# Design review: a minibinder for a bacterial thiamine-binding domain protein

The target was a bacterial protein containing a thiamine-binding protein domain.

Target sequence: MKVIVDLCVVPIDVGVSVSKYVAECQKVLQDAGLEHQLHAYGTNIEGEWDDVFAAIKRCHERVHALGAPRITTTIKVGTRTDREQSMQDKIDSVTESRP

The site combined several strands, one side of a helix and the neighboring loops. A 66-residue minibinder engaged it through two helices.

Starting binder sequence: MSEEEIAAREAELQRLNKEYGREMRAYLELMDNDPGSPEFDEADERFQAAARAIHSVMVSLYLLKQ

Folding the sequences together gives this model.
Amino acid sequence: MKVIVDLCVVPIDVGVSVSKYVAECQKVLQDAGLEHQLHAYGTNIEGEWDDVFAAIKRCHERVHALGAPRITTTIKVGTRTDREQSMQDKIDSVTESRP
Amino acid sequence: MSEEEIAAREAELQRLNKEYGREMRAYLELMDNDPGSPEFDEADERFQAAARAIHSVMVSLYLLKQ
């Protein structure tokens, strides 16, 4: 099942040297081969449900390994079954532009 | 140039971490004592907003250090 997620991972009690936590989560998503886009309040992610949620768990593991004792995470999840879509594949746009 | 922007954001992050700690404590107190109340719903919203504010500063620090 394809899923679109907005993921906000916030390490707690970690001081101010926090760019490493963002970098590690972005690396996890990149290494998982997931389409993703960082924004101010989280990361938009698209992929198979099991792949996306496995990557989210790995983000937690990596952030804890970096020394964060606590993490709070917000996940917004969207699914749809009436058509396929991809953030990078504009197949519907190409199809619509062909008369 | 970047160093001044980084220092400003790190100072802001320290303020936001303190606010987050207060909002988290309020949220957890109400979860233990009154989780069905409007006061709990408001604390949940403030707690989530505090987390988003921290994330925004985290992202800006990440982008500045690229």

Binder helix 1 initially lay against target I12, V16, V18, R70 and T72. Helix 2 covered the target's strand residues C8 and V10, its L38 to G42 segment and its helix around V22.

All structures were predicted, and every effect on binding was a computational judgment of the modelled interface, with nothing measured. Each candidate was built from the best design so far, called the current lead, and compared with it.

## 1. H55Y+L61P

Binder H55 sat against target C8, V10, Y41 and G42 and hydrogen-bonded to the backbone of A40 and G42. Binder L61, also in helix 2, only grazed target V16, V18 and S19.

As I read the prediction, H55Y+L61P was a loss for binding, and the starting design remained the lead. The variant could not be placed reliably on the target. Tyrosine may have crowded the histidine site, or proline may have disrupted the helix.

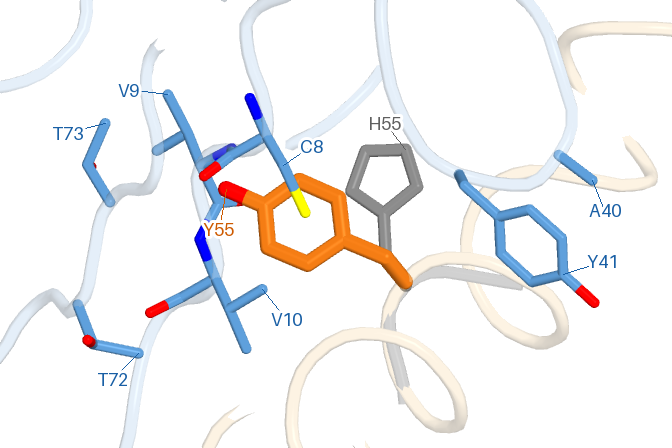
H55Y overlaid on the earlier design's pose, with the old side chain gray, the new one orange and target residues, including C8, V10, A40 and Y41, blue. The close-ups each come from a single predicted structure, whose polar contacts are dashed; a bond that most other predictions lack is treated as absent in the text.

## 2. Y20M

Binder Y20, in helix 1, rested against target I12 and T72. Taken on its own, Y20M appeared to favor predicted binding strongly, and this candidate became the current lead.

M20 only brushed target I12, while binder M24 gained a contact with that residue. Replacing a rigid ring with a flexible side chain may have let the helix settle more comfortably against the loop.

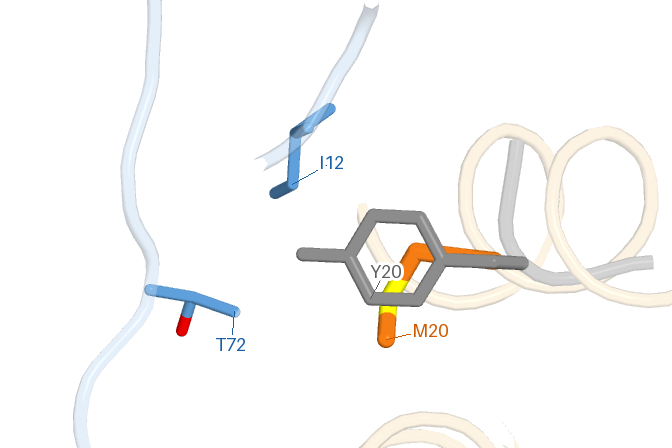
Y20M beside target I12 and T72.

## 3. H55L

In the current lead, binder H55 still contacted target C8, V10, Y41 and G42 and hydrogen-bonded to the A40 backbone. Predicted binding with H55L worsened, so histidine stayed.

Leucine reached only target C8 and Y41. Target A40 also lost its backbone hydrogen bond with binder S56 and its contact with binder V59. Histidine probably helped anchor this stretch by combining a flat ring with a hydrogen bond that leucine's side chain could not make.

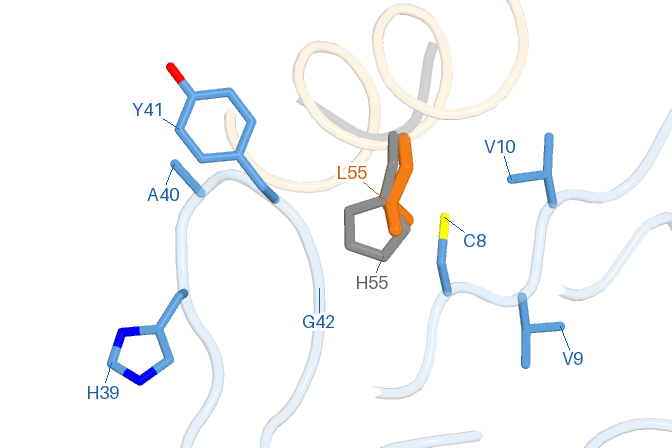
H55L among target C8, V10, A40, Y41 and G42.

## 4. Y62N+K65N

Near the end of helix 2, binder Y62 covered target S19, V22, A23 and L38, while binder K65 lightly touched S19. Set against the current lead, the Y62N+K65N variant was predicted to bind far more weakly and was dropped.

No dependable bound arrangement emerged. A small, polar asparagine probably covered the largely nonpolar patch less well than tyrosine, although K65N could have contributed, since asparagine also tends to weaken helices.

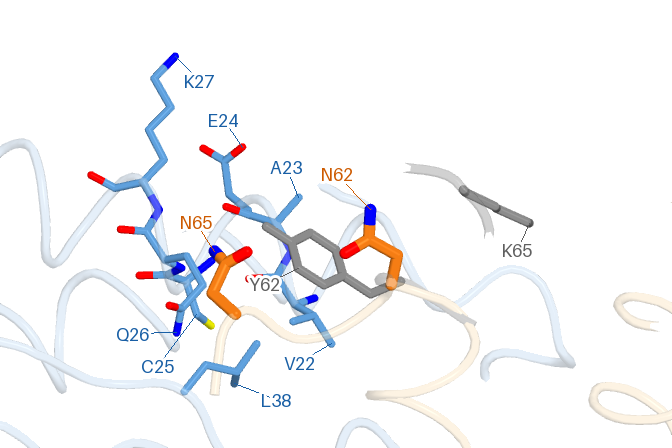
Y62N+K65N overlaid on the earlier design's pose, near target V22, A23, Q26 and L38.

## 5. L13K

Binder L13, in helix 1, leaned on target loop residues V16 and V18. By the prediction, L13K likely made a much looser binder than the current lead, and leucine was retained.

The binder's position on the target became uncertain. The likely cause was the cost of putting a charged side chain against two valines, which offered it no polar partner.

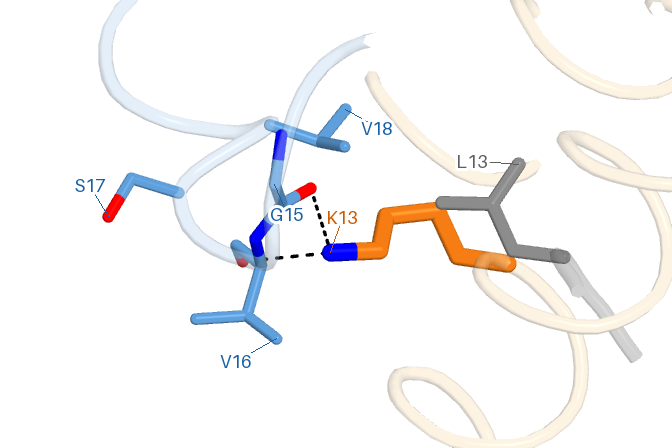
L13K beside target G15, V16, S17 and V18.

## 6. N17L+Y62L

Binder N17, in helix 1, hydrogen-bonded to the backbone of target G15, and binder Y62 lay across target S19, V22, A23 and L38. The way I saw it, N17L+Y62L was a large loss for predicted binding, and neither substitution was kept.

The modelled complex was too uncertain for contacts to be assigned. Leucine could supply neither the side-chain hydrogen bond at position 17 nor the aromatic face at 62, and either loss might have been responsible.

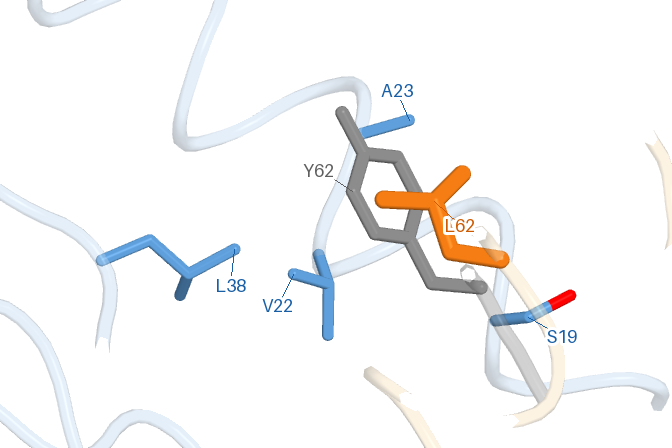
Y62L with target S19, V22, A23 and L38.

## 7. Q14E+L28D

Both substitutions fell in binder helix 1, where Q14 touched target V16 and L28 had no consistent target partner. Taken as a pair, Q14E+L28D appeared to favor computed binding, and both entered the current lead.

E14 kept the V16 contact, and D28 formed a salt bridge with target R70. That new charge pair was the more obvious explanation, but neither substitution was tested alone.

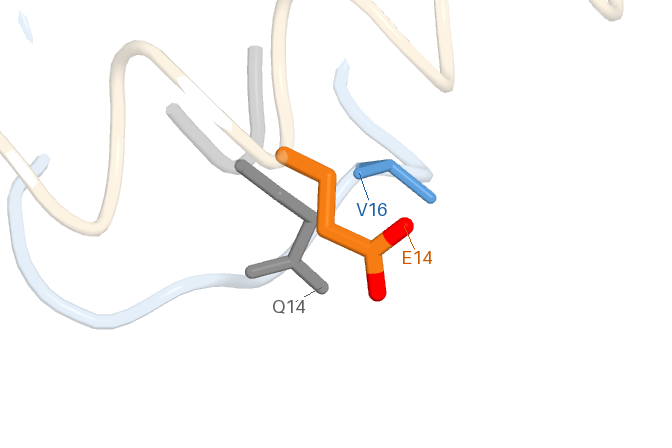
Q14E next to target V16.

## 8. M58L

Binder M58, in helix 2, nestled among target P11, V18 and V22. Modelled binding with M58L worsened sharply, and the lead kept its methionine.

Leucine retained only the V22 contact. In helix 1, binder E10 and L13 lost target V16, and binder N17 lost its hydrogen bond to target G15. Methionine's longer, unbranched chain probably filled this hollow in a way that also kept the target loop against the other helix.

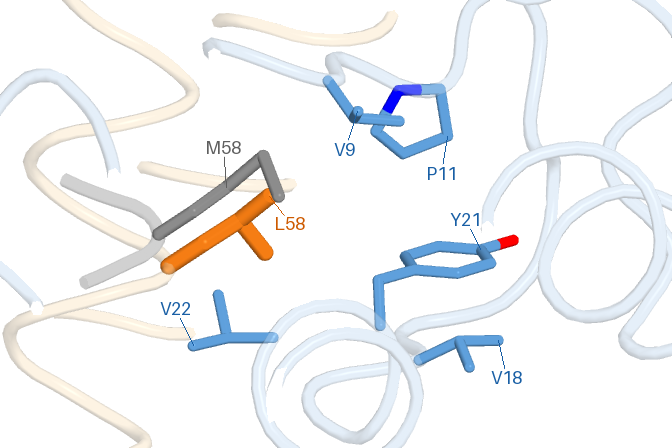
M58L among target V9, P11, V18, Y21 and V22.

## 9. I54V

Binder I54, in helix 2, pressed against target strand residue V10. Compared with the current lead, the I54V variant was predicted to bind more tightly, and it took over as lead.

Valine preserved that contact. Binder M20 shifted from target I12 to V10, while binder F47 gained a contact with target I12 and binder Q48 with target T74. Trimming the side chain by one carbon may have let its neighbors fit more closely over the strands.

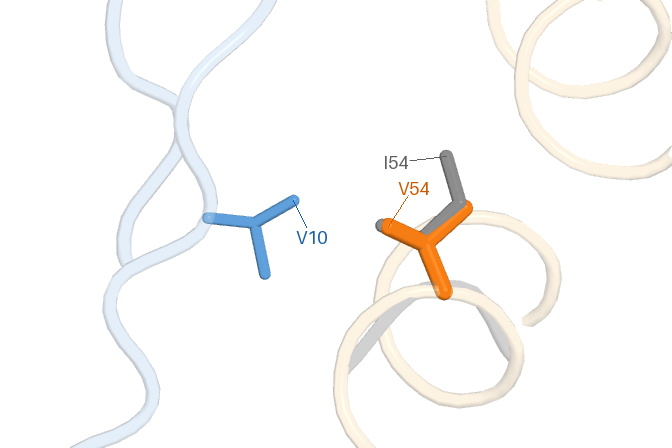
I54V against target V10.

## 10. M1S+G21K

Neither M1, at the binder's N terminus, nor G21, in helix 1, had a persistent contact with the target. M1S+G21K likely made a tighter binder than the current lead, according to the prediction, and both were carried forward.

S1 remained without a partner, whereas K21 formed a salt bridge with target D13. The bridge might have helped, as might replacing a flexible glycine within a helix, but the effect was not separated from that of M1S.

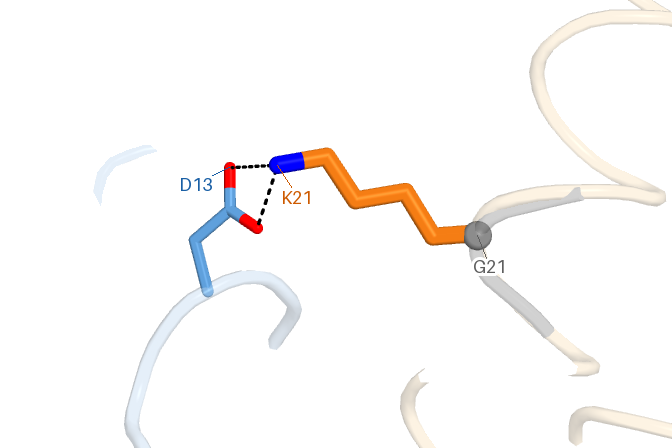
G21K beside target D13.

## 11. L13S+M20H

Binder L13 contacted target V16 and V18, and binder M20 lay on target V10. I read L13S+M20H as a large loss for predicted binding, and the lead was unchanged.

S13 touched only target V16, while H20 met target V10 and I12. Some contacts appeared elsewhere, including a hydrogen bond from binder H55 to the target G42 backbone, but binder Q48 and S56 lost their packing against target T74 and A40, respectively. More polar side chains probably suited these nonpolar surfaces poorly, though either substitution could have dominated.

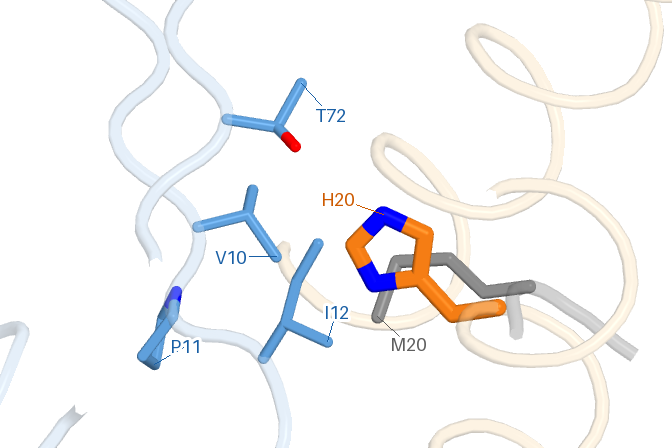
M20H with target V10, P11, I12 and T72.

## 12. L13V+K21I

Binder L13 sat against target V16 and V18, and binder K21 was paired with target D13. Taken together, L13V+K21I appeared neutral for predicted binding and was not adopted.

V13 reached both valines, consistent with a smaller hydrophobic residue being sufficient. I21 only skimmed target I12 and D13, and binder K65 gained a hydrogen bond to target S19. The salt bridge therefore seemed dispensable, unless the other changes offset its loss.

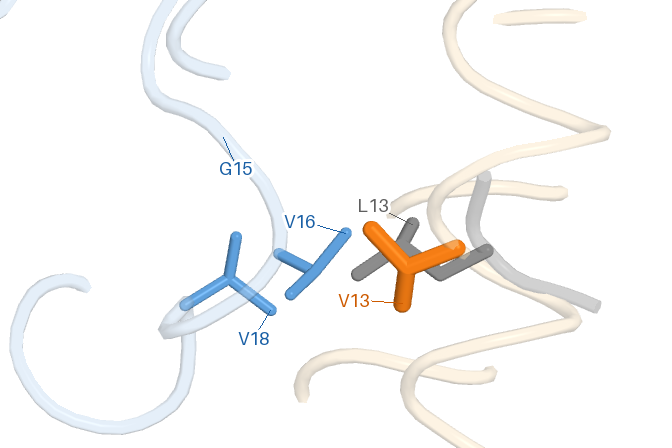
L13V near target G15, V16 and V18.

## 13. L61Y

Binder L61 made only glancing contact with target V16, V18 and S19. Computed binding with L61Y held about level, and the current lead stayed.

Tyrosine lay along target S17, V18 and S19, but binder L13 lost its contact with V18. The larger ring may simply have traded one contact for another.

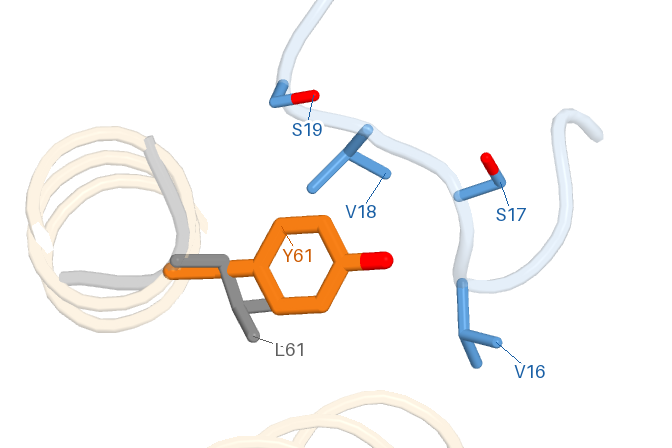
L61Y alongside target V16, S17, V18 and S19.

## 14. E29R+Q48D

Binder E29, in helix 1, had no regular target contact, and Q48, in helix 2, rested on target T74. The E29R+Q48D variant and the current lead were predicted to bind about equally, so the pair was set aside.

R29 found no steady partner, while D48 hydrogen-bonded to T74. Binder R52 gained a hydrogen bond to the target Y41 backbone, and binder F47 lost target I12. These gains and losses may have roughly cancelled.

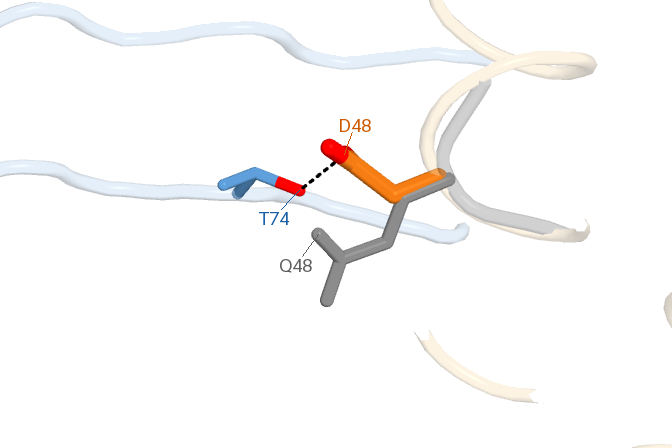
Q48D next to target T74.

## 15. Y62H

Binder Y62 spanned target S19, V22, A23 and L38. In the prediction, Y62H likely left the binder neither tighter nor looser than the current lead, and tyrosine was retained.

Histidine kept the contacts on the target helix but did not reach L38. A smaller aromatic ring seemed adequate. That fitted the poor results with asparagine and leucine here, although each of those had come with a second substitution.

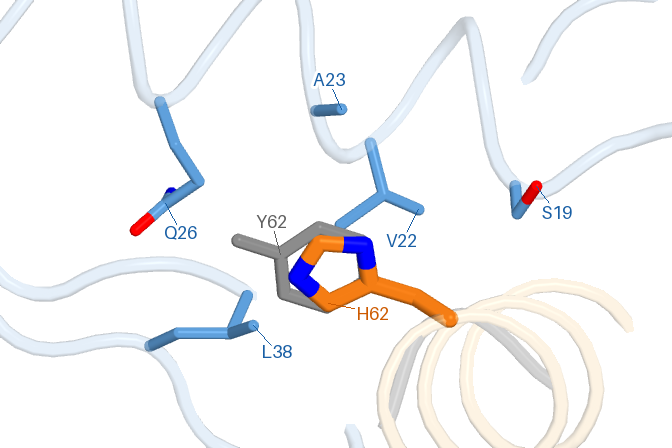
Y62H with target S19, V22, A23, Q26 and L38.

## 16. E14R

By this stage, binder E14 was only in marginal contact with target V16. To my eye, E14R was a non-event for predicted binding, and it was not carried forward.

Arginine made fuller contact with V16. Since reversing the charge changed so little, this position probably lay at a tolerant edge of the interface.

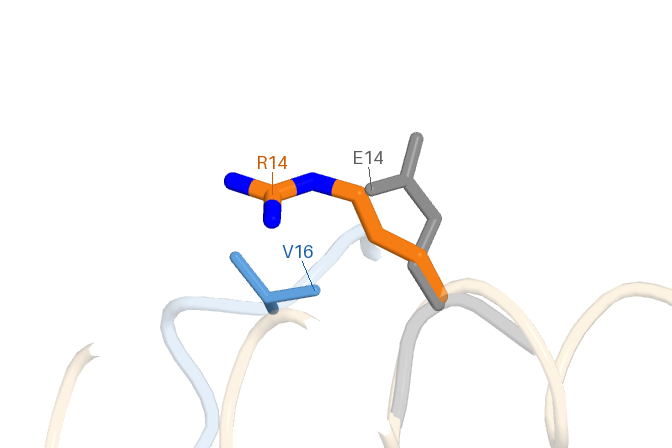
E14R beside target V16.

## 17. H55E+V59N

Binder H55 contacted target C8, V10, Y41 and G42 and hydrogen-bonded to the A40 backbone, while binder V59 sat on target L38 and A40. In combination, H55E+V59N appeared to disfavor predicted binding, and the current lead stood.

E55 lost the V10 contact and the A40 hydrogen bond. N59 kept target L38 and hydrogen-bonded to the H39 backbone, and binder Y62 and L63 picked up target Q26 and L38, respectively. However, binder S56 lost its hold on target A40, and binder Q48 its contact with target T74. As with H55L, disengagement from A40 was a plausible cause, though V59N may have shared in it.

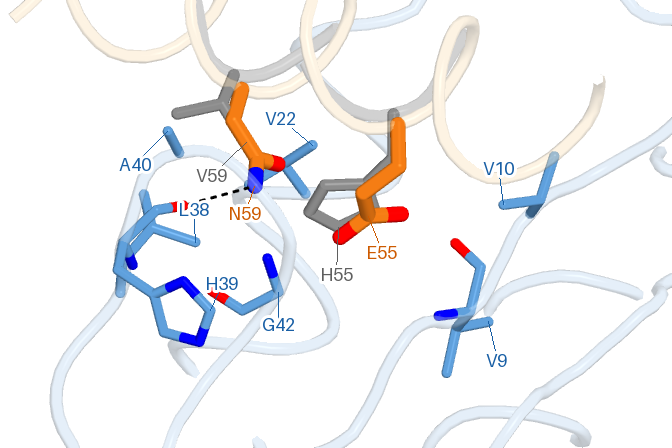
H55E+V59N among target V10, L38, H39, A40 and G42.

## The final design and what the target wants

The best design was candidate 10, which carried M1S+Q14E+Y20M+G21K+L28D+I54V. It was predicted to bind far better than the starting design, with a confidently modelled interface.

Final binder sequence: SSEEEIAAREAELERLNKEMKREMRAYDELMDNDPGSPEFDEADERFQAAARAVHSVMVSLYLLKQ

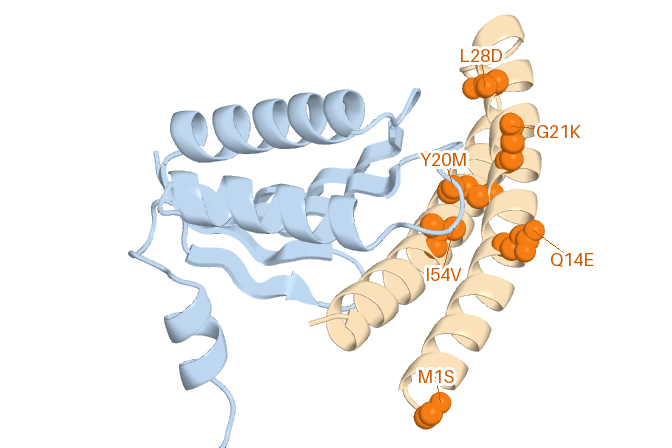
The final complex, with the target pale blue, the binder pale orange and side chains that differ from the start shown as orange spheres.

On binder helix 2, the predictions favored histidine at 55, contacting target C8, V10 and Y41 and joining binder S56 in hydrogen-bonding to the target A40 backbone. They favored methionine at 58 for the hollow formed by target P11, V18 and V22, and valine over isoleucine at 54 against target V10. Binder V59 covered target L38 and A40, and either tyrosine or histidine at 62 served against the target helix.

On helix 1, they favored a hydrophobic residue at 13 for target V16 and V18, and methionine over tyrosine at 20, with binder N17 hydrogen-bonding to the target G15 backbone. Binder D28 and K21 complemented target R70 and D13, although each arrived with another substitution and K21 seemed replaceable. Binder positions 14, 29, 48 and 61 each accepted a change with little predicted effect.

The predictions argued against lysine at binder position 13 and leucine at 55 or 58. Paired substitutions also cast doubt on serine at 13, leucine at 17, histidine at 20, tyrosine or glutamate at 55, asparagine at 59, proline within helix 2 and loss of the ring at 62. Overall, they favored closely fitted nonpolar side chains, preserved hydrogen bonds to the target's backbone, and charges placed opposite charged target loop residues.